# Mutating a Helical Minibinder Against a DUF6883 Protein

The target was a DUF6883 domain-containing protein from Phenylobacterium sp., with the sequence: MRLPKGELAIVDDRKVIDYLLSSTHPIGRHKAQVFKSALGLTAEGAFFFKDELRRAAIEGEAEITGQDAYGVRFRIDFQLTLNSKTAVIRSAWLSPATDQPPVFLTAFVV

The starting design was a 74-residue minibinder with the sequence: SKQFRKNVRSLVKDYRKMAREEAKRSGNPKALPFYRSELKYEAIEFLQSISPESKAEEIKDMVKELFAQKDSDQ

This is the structural model for those sequences.
């Protein structure tokens, strides 16, 4: 299915730049190492990655992974090619119970 | 092994700290359960992605148990 209101999806720049692609974040650096080794994706590519996440939110096949008082959680797997390398990215999104646009939660290489 | 379990415990401790920091930054103290839930599942998925498949269930069980503990009960 499609992510509800995926065209309005919110991707926090700090989550991408200061966490997922940060080599110095206490926790995120472990994820950043995998993004770098699998795709050569670093903080320099943050806007590219953000654009790819938004494209996935619009065009990707979304699967429900859970529901609680905060809303419905979705998983979107998509291919990403960068630096002549290709990987599958698993992204997680929250569709809030308040019928607001979905919010990007996290992503990692599968 | 003892080192594997020690590494998981240390990482979960860091994730729990991050949940508290995100809740504080949000300005809503009632958001802590949300951030704990989200970071619990993130920790499971990340640890599984860097570990052998044979550890997948152990990781899931350990992370769920460690997130259920009280902050002072270690």
């Amino acid at each position: 299915m499609r992510l509800p209101k995926g065209e309005l999806a919110i991707v926090d720049d700090r989550k991408v730049i200061d966490y997922l692609l940060s080599s110095t974040h206490p926790i995120g650096r472990h994820k950043a190492q995998v993004f770098k080794s699998a795709l050569g994706l670093t903080a320099e590519g943050a806007f590219f990655f953000k654009d790819e996440l938004r494209r996935a939110a619009i065009e990707g096949e979304a699967e429900i992974t859970g529901q609680d008082a905060y809303g419905v959680r979705f998983r979107i797997d998509f291919q990403l090619t960068l630096n002549s390398k290709t990987a599958v990215i698993r992204s997680a999104w929250l569709s809030p119970a308040t019928d607001q646009p979905p919010v990007f939660l996290t992503a990692f290489v599968v | 092994s003892k080192q594997f379990r020690k590494n998981v415990r240390s990482l979960v401790k860091d994730y729990r700290k991050m949940a508290r920091e995100e809740a504080k930054r949000s300005g809503n103290p009632k958001a802590l359960p949300f951030y704990r839930s989200e970071l619990k599942y993130e920790a499971i998925e990340f640890l599984q992605s860097i570990s052998p498949e044979s550890k997948a269930e152990e990781i899931k069980d350990m992370v769920k148990e460690l997130f259920a503990q009280k902050d002072s009960d270690q």

The site spanned helices, strands and loops of the target. The helices supplied the basic residues Arg14, Lys15 and Lys31, along with Tyr19, Ile27 and His30. The strands presented nonpolar side chains, including Leu94, Leu105 and Phe108, among the polar Thr65, Asp68, Arg73 and Thr106. His25 and Tyr70 lay in loops.

All structures and changes in binding described here were computed, not measured. The starting design could not be placed on the target with confidence. Each variant was compared with the parent sequence, meaning the best design up to that point.

## The face formed by the target's helices

The first variant changed phenylalanine 46 to tryptophan in the binder's second helix, and it was predicted to bind more tightly. A defined complex emerged, with Trp46 resting against the target's His30 and Lys31. The larger indole ring probably offered enough surface to settle against the histidine ring and the hydrocarbon portion of the lysine. Trp46 was carried forward.

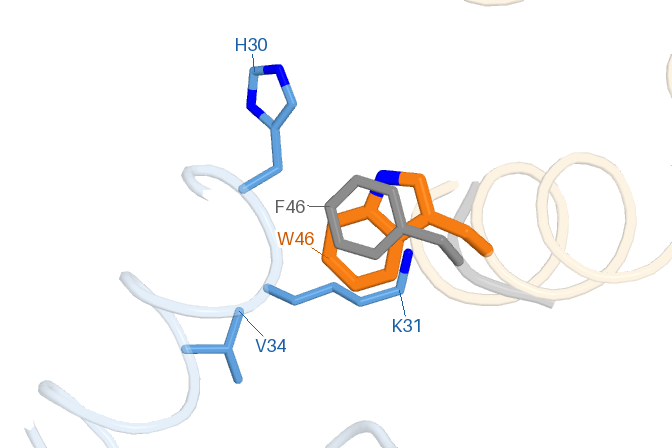
Phenylalanine 46 to tryptophan, with the old side chain in gray, the new one in orange, and target residues His30, Lys31 and Val34 in blue. The close-ups each come from a single predicted structure, whose polar contacts are dashed; a bond that most other predictions lack is treated as absent in the text.

In the binder's first helix, mutation of arginine 25 to aspartate was predicted to be deleterious. Arg25 had lain against the target's Arg14 despite their shared positive charge, whereas Asp25 made no lasting contact with the target. An opposite charge might have seemed a better partner, but aspartate may have been too short to reach it. Arg25 was retained.

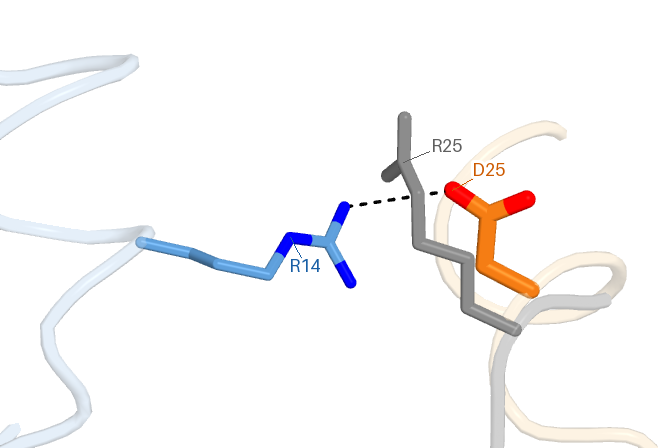
Arginine 25 to aspartate, shown with target residue Arg14.

## Where the helices meet strands and loops

Changing glutamate 42 to aspartate, in the binder's second helix, increased predicted affinity. Asp42 preserved the hydrogen bonds to target Tyr19 and Thr106, the salt bridge to Lys31 and the packing against Thr106. It gave up packing against Tyr19 and Lys31, and the binder's Tyr15 lost a hydrogen bond to Lys31. With one fewer methylene group, aspartate may have made the same polar interactions at a smaller cost in flexibility. It entered the parent sequence.

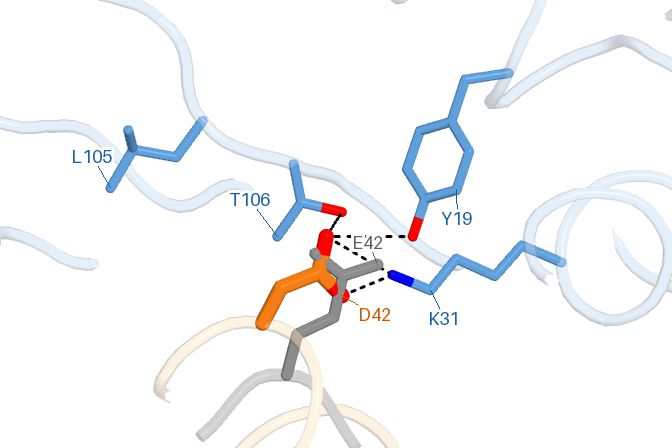
Glutamate 42 to aspartate, with target residues Tyr19, Lys31, Leu105 and Thr106.

The neighboring mutation, tyrosine 41 to phenylalanine, was predicted to be neutral. Tyr41 had leaned on the target's Arg73, and Phe41 did so while also touching Thr65 and Ala92. The ring apparently sufficed without its hydroxyl in this background, but the added contacts brought no clear advantage, and Tyr41 stayed.

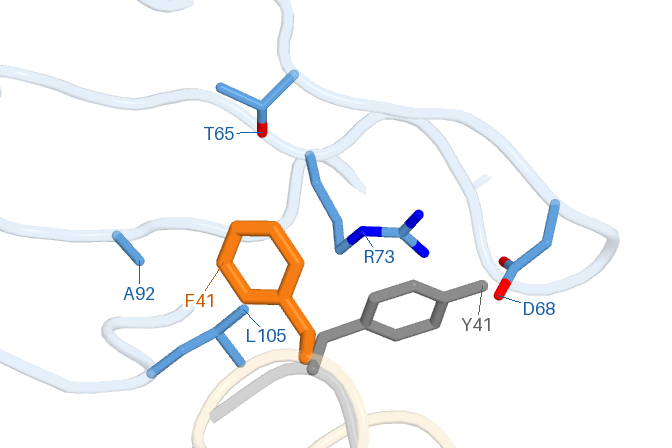
Tyrosine 41 to phenylalanine, with target residues including Thr65, Arg73 and Ala92.

Mutation of methionine 18 to threonine, in the binder's first helix, was computed to be favorable. Methionine had reached target Tyr19, His25 and Ile27, while the shorter threonine met only Ile27. The binder's Asp14 also lost its contact with Ile27. These losses did not explain the improvement, although a long, flexible methionine may have been costly to hold in place. Thr18 joined Asp42 and Trp46 in the parent sequence.

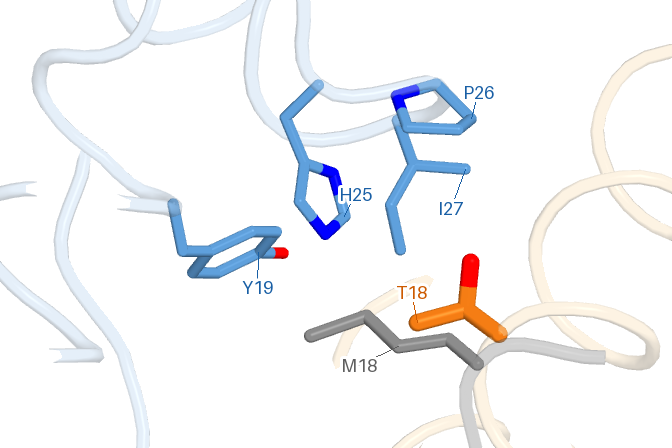
Methionine 18 to threonine, with target residues Tyr19, His25, Pro26 and Ile27.

## Around the target's Phe108 and Lys31

A variant changing glutamate 45 to arginine, in the binder's second helix, was predicted to bind far more weakly. Glu45 had rested against target Phe108, but with arginine no reliable complex was obtained. The target's Arg75 and Arg90 lay nearby, so charge repulsion, excess length or both could have been responsible. The mutation was discarded.

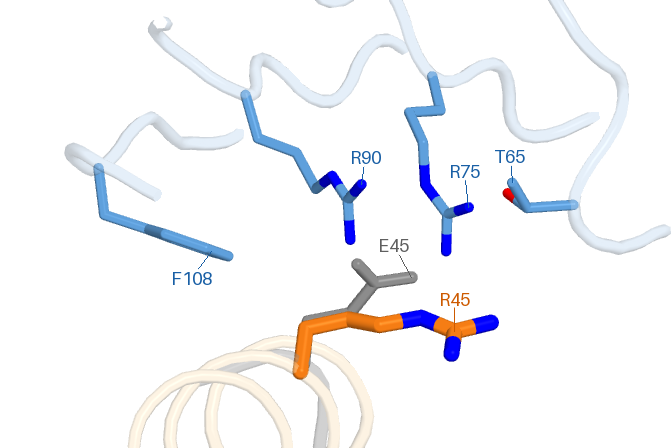
Glutamate 45 to arginine, overlaid on the parent complex with target residues Thr65, Arg75, Arg90 and Phe108.

Reverting tryptophan 46 to phenylalanine sharply decreased predicted affinity. In the parent sequence, Trp46 spanned the target's His30, Lys31 and Phe108, linking the helical and strand portions of the site. With phenylalanine the binder's placement became uncertain again, suggesting that the intervening mutations had not made the larger ring dispensable. Trp46 was kept.

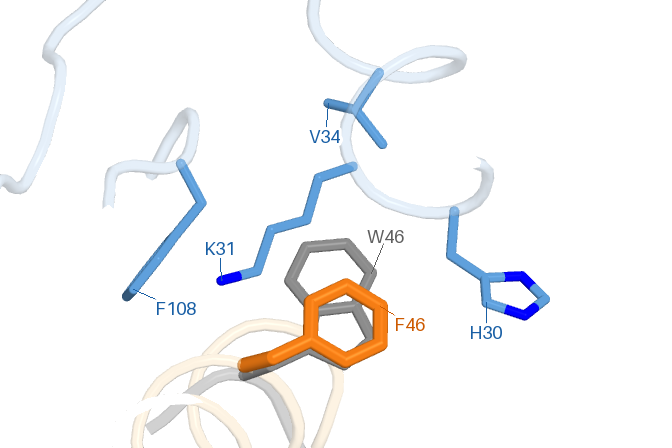
Tryptophan 46 to phenylalanine, with target residues His30, Lys31, Val34 and Phe108.

Another reversion, aspartate 42 to glutamate, was predicted to be strongly deleterious. Asp42 had engaged target Tyr19, Lys31 and Thr106, whereas the variant had no well-defined binding mode. Glutamate had been compatible with a defined complex earlier, when the binder still carried Met18, so the preference for the shorter acid appeared to have become stricter alongside Thr18. Asp42 remained.

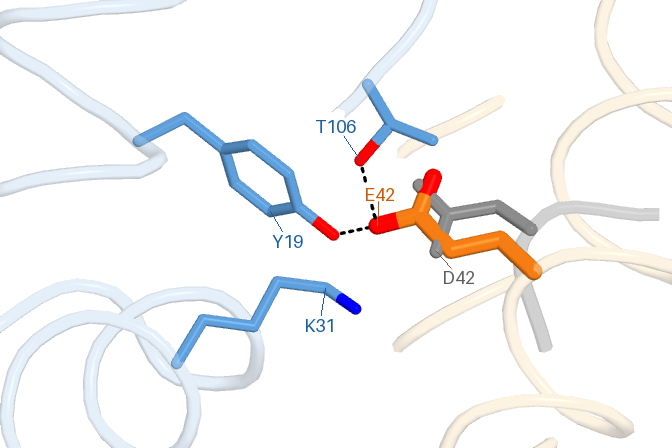
Aspartate 42 to glutamate, with target residues Tyr19, Lys31 and Thr106.

## The target's Tyr70, Lys15 and Ile27

Changing proline 33 to glutamine, in the binder's second helix, left predicted affinity essentially unchanged. Each residue merely grazed the target's Tyr70, consistent with a position that contributed little to the interface. The parent sequence kept its proline.

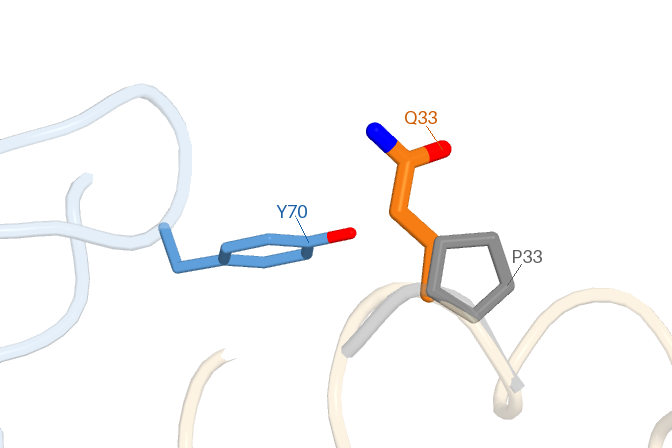
Proline 33 to glutamine, shown with target residue Tyr70.

Farther along that helix, glutamate 38 to tryptophan was computed to be highly unfavorable. Glu38 had formed a salt bridge with target Lys15 and touched Leu105. Tryptophan packed against both residues and made a hydrogen bond to the Leu105 backbone, but the salt bridge was gone. The new interactions probably could not compensate for the lost charge pairing or the added bulk. Glu38 was retained.

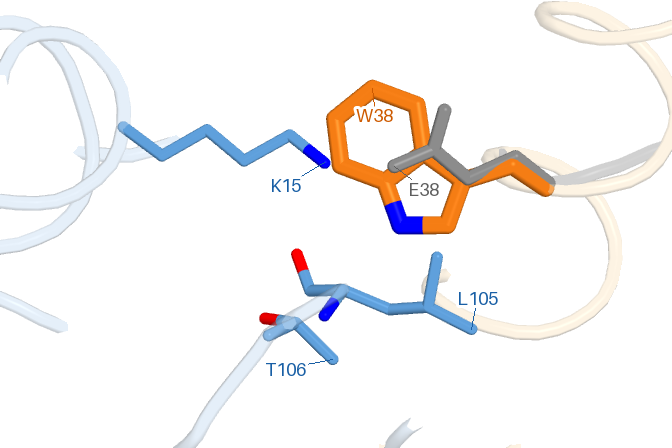
Glutamate 38 to tryptophan, with target residues Lys15, Leu105 and Thr106.

With the mutation of tyrosine 15 to methionine, in the binder's first helix, predicted affinity decreased steeply. Tyr15 had lain against target Ile27, and the variant could not be positioned reliably. A flexible chain may have been a poor substitute for a flat, rigid ring on this nonpolar patch, and Tyr15 stayed.

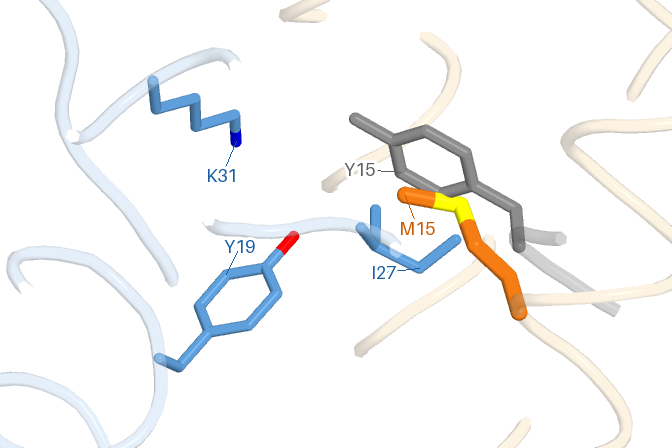
Tyrosine 15 to methionine, with target residues Tyr19, Ile27 and Lys31.

The variant changing phenylalanine 34 to isoleucine, in the binder's second helix, was predicted to bind more weakly. Phe34 had contacted target Tyr70 and Leu94, and its backbone had made a hydrogen bond to Tyr70. Isoleucine preserved only the packing against Tyr70. Although also nonpolar, it seemed to lack the reach of the phenyl ring, and it was not adopted.

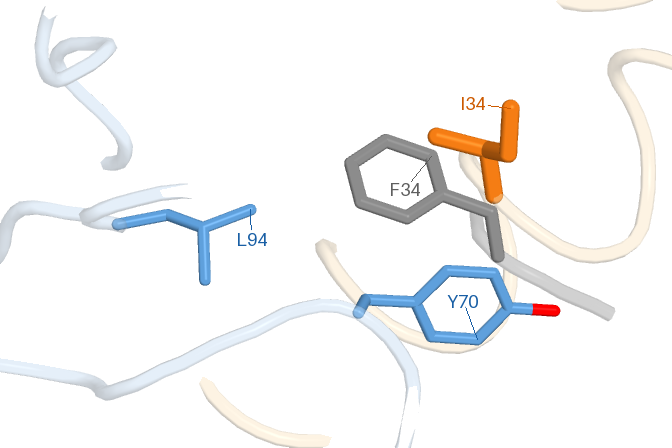
Phenylalanine 34 to isoleucine, with target residues Tyr70 and Leu94.

## The target surface from His30 to Phe108

Mutation of the binder's tryptophan 46 to glycine was predicted to be severely deleterious. It removed the side chain that had covered target His30, Lys31 and Phe108, and no dependable model of the complex resulted. Glycine also tends to destabilize helices, which may have compounded the loss. The parent sequence was unchanged.

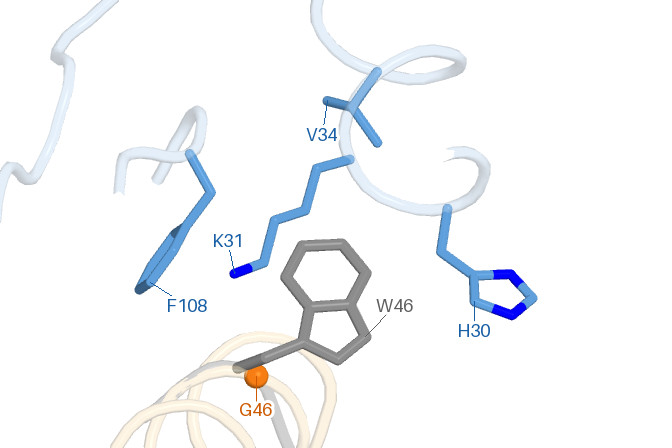
Tryptophan 46 to glycine, overlaid on the parent complex with target residues His30, Lys31, Val34 and Phe108.

At the same position, tryptophan 46 to valine was computed to be very unfavorable. The binder again lacked a defined placement, presumably because valine could not span the surface that the indole had covered. Together with the phenylalanine and glycine variants, this suggested that size and shape mattered beyond simple hydrophobicity. Trp46 remained.

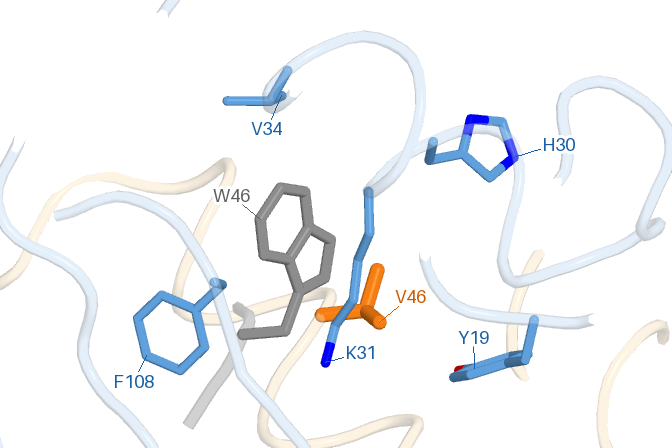
Tryptophan 46 to valine, with target residues including His30, Lys31 and Phe108.

Changing the adjacent glutamate 45 to tryptophan greatly decreased predicted affinity. Trp45 maintained the contact with target Phe108 and extended to Thr65 and Ala92, so the contacts alone did not account for the result. The bulky ring may have disturbed the seating of the helix against the strands. It was not carried forward.

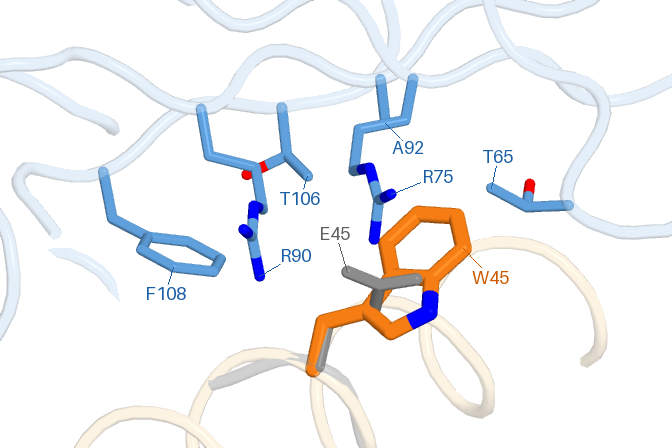
Glutamate 45 to tryptophan, with target residues including Thr65, Ala92 and Phe108.

Mutation of glutamate 45 to isoleucine was predicted to be beneficial. Like glutamate, isoleucine lay against target Phe108, while the binder's Tyr41, one helical turn away, gained a hydrogen bond to target Thr65 and packing against Leu105. A compact nonpolar side chain probably suited the aromatic surface better than a charged one, without the bulk of arginine or tryptophan. Ile45 was adopted.

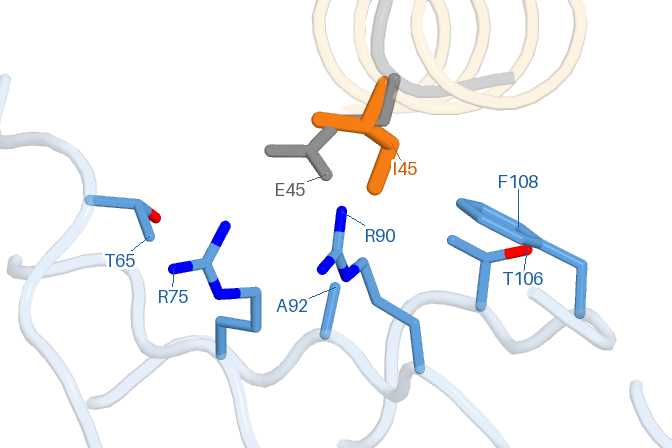
Glutamate 45 to isoleucine, with target residues including Thr65, Thr106 and Phe108.

## The interface as a whole

The best design combined Thr18, Asp42, Ile45 and Trp46. It had a confidently modelled interface and was predicted to bind far more tightly than the starting design.

Its sequence was: SKQFRKNVRSLVKDYRKTAREEAKRSGNPKALPFYRSELKYDAIIWLQSISPESKAEEIKDMVKELFAQKDSDQ

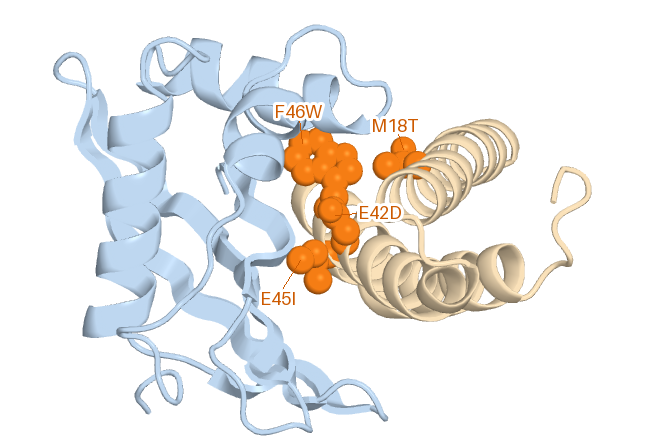
The final complex, with the target in pale blue, the binder in pale orange, and side chains that differ from the start as orange spheres.

The predictions favored an interface carried mainly by the binder's second helix. Its nonpolar contacts called for tryptophan at position 46 across target His30, Lys31 and Phe108, a compact hydrophobic residue at 45 against Phe108, and phenylalanine at 34 against Tyr70 and Leu94. Its charged contacts called for aspartate at 42, facing target Tyr19, Lys31 and Thr106, and glutamate at 38, paired with Lys15. On the binder's first helix, Tyr15 and Thr18 were preferred beside target Ile27, and arginine was preferred to aspartate at 25. Binder position 33 tolerated glutamine, and 41 tolerated phenylalanine, although that was tested before Tyr41 gained its hydrogen bond.

The predictions disfavored smaller residues at 46, arginine or tryptophan at 45, a longer acid at 42, a bulky uncharged ring at 38, and loss of the aromatic rings at 15 and 34. At this site, matching each side chain's size and charge to its surroundings appeared to matter more than adding contacts.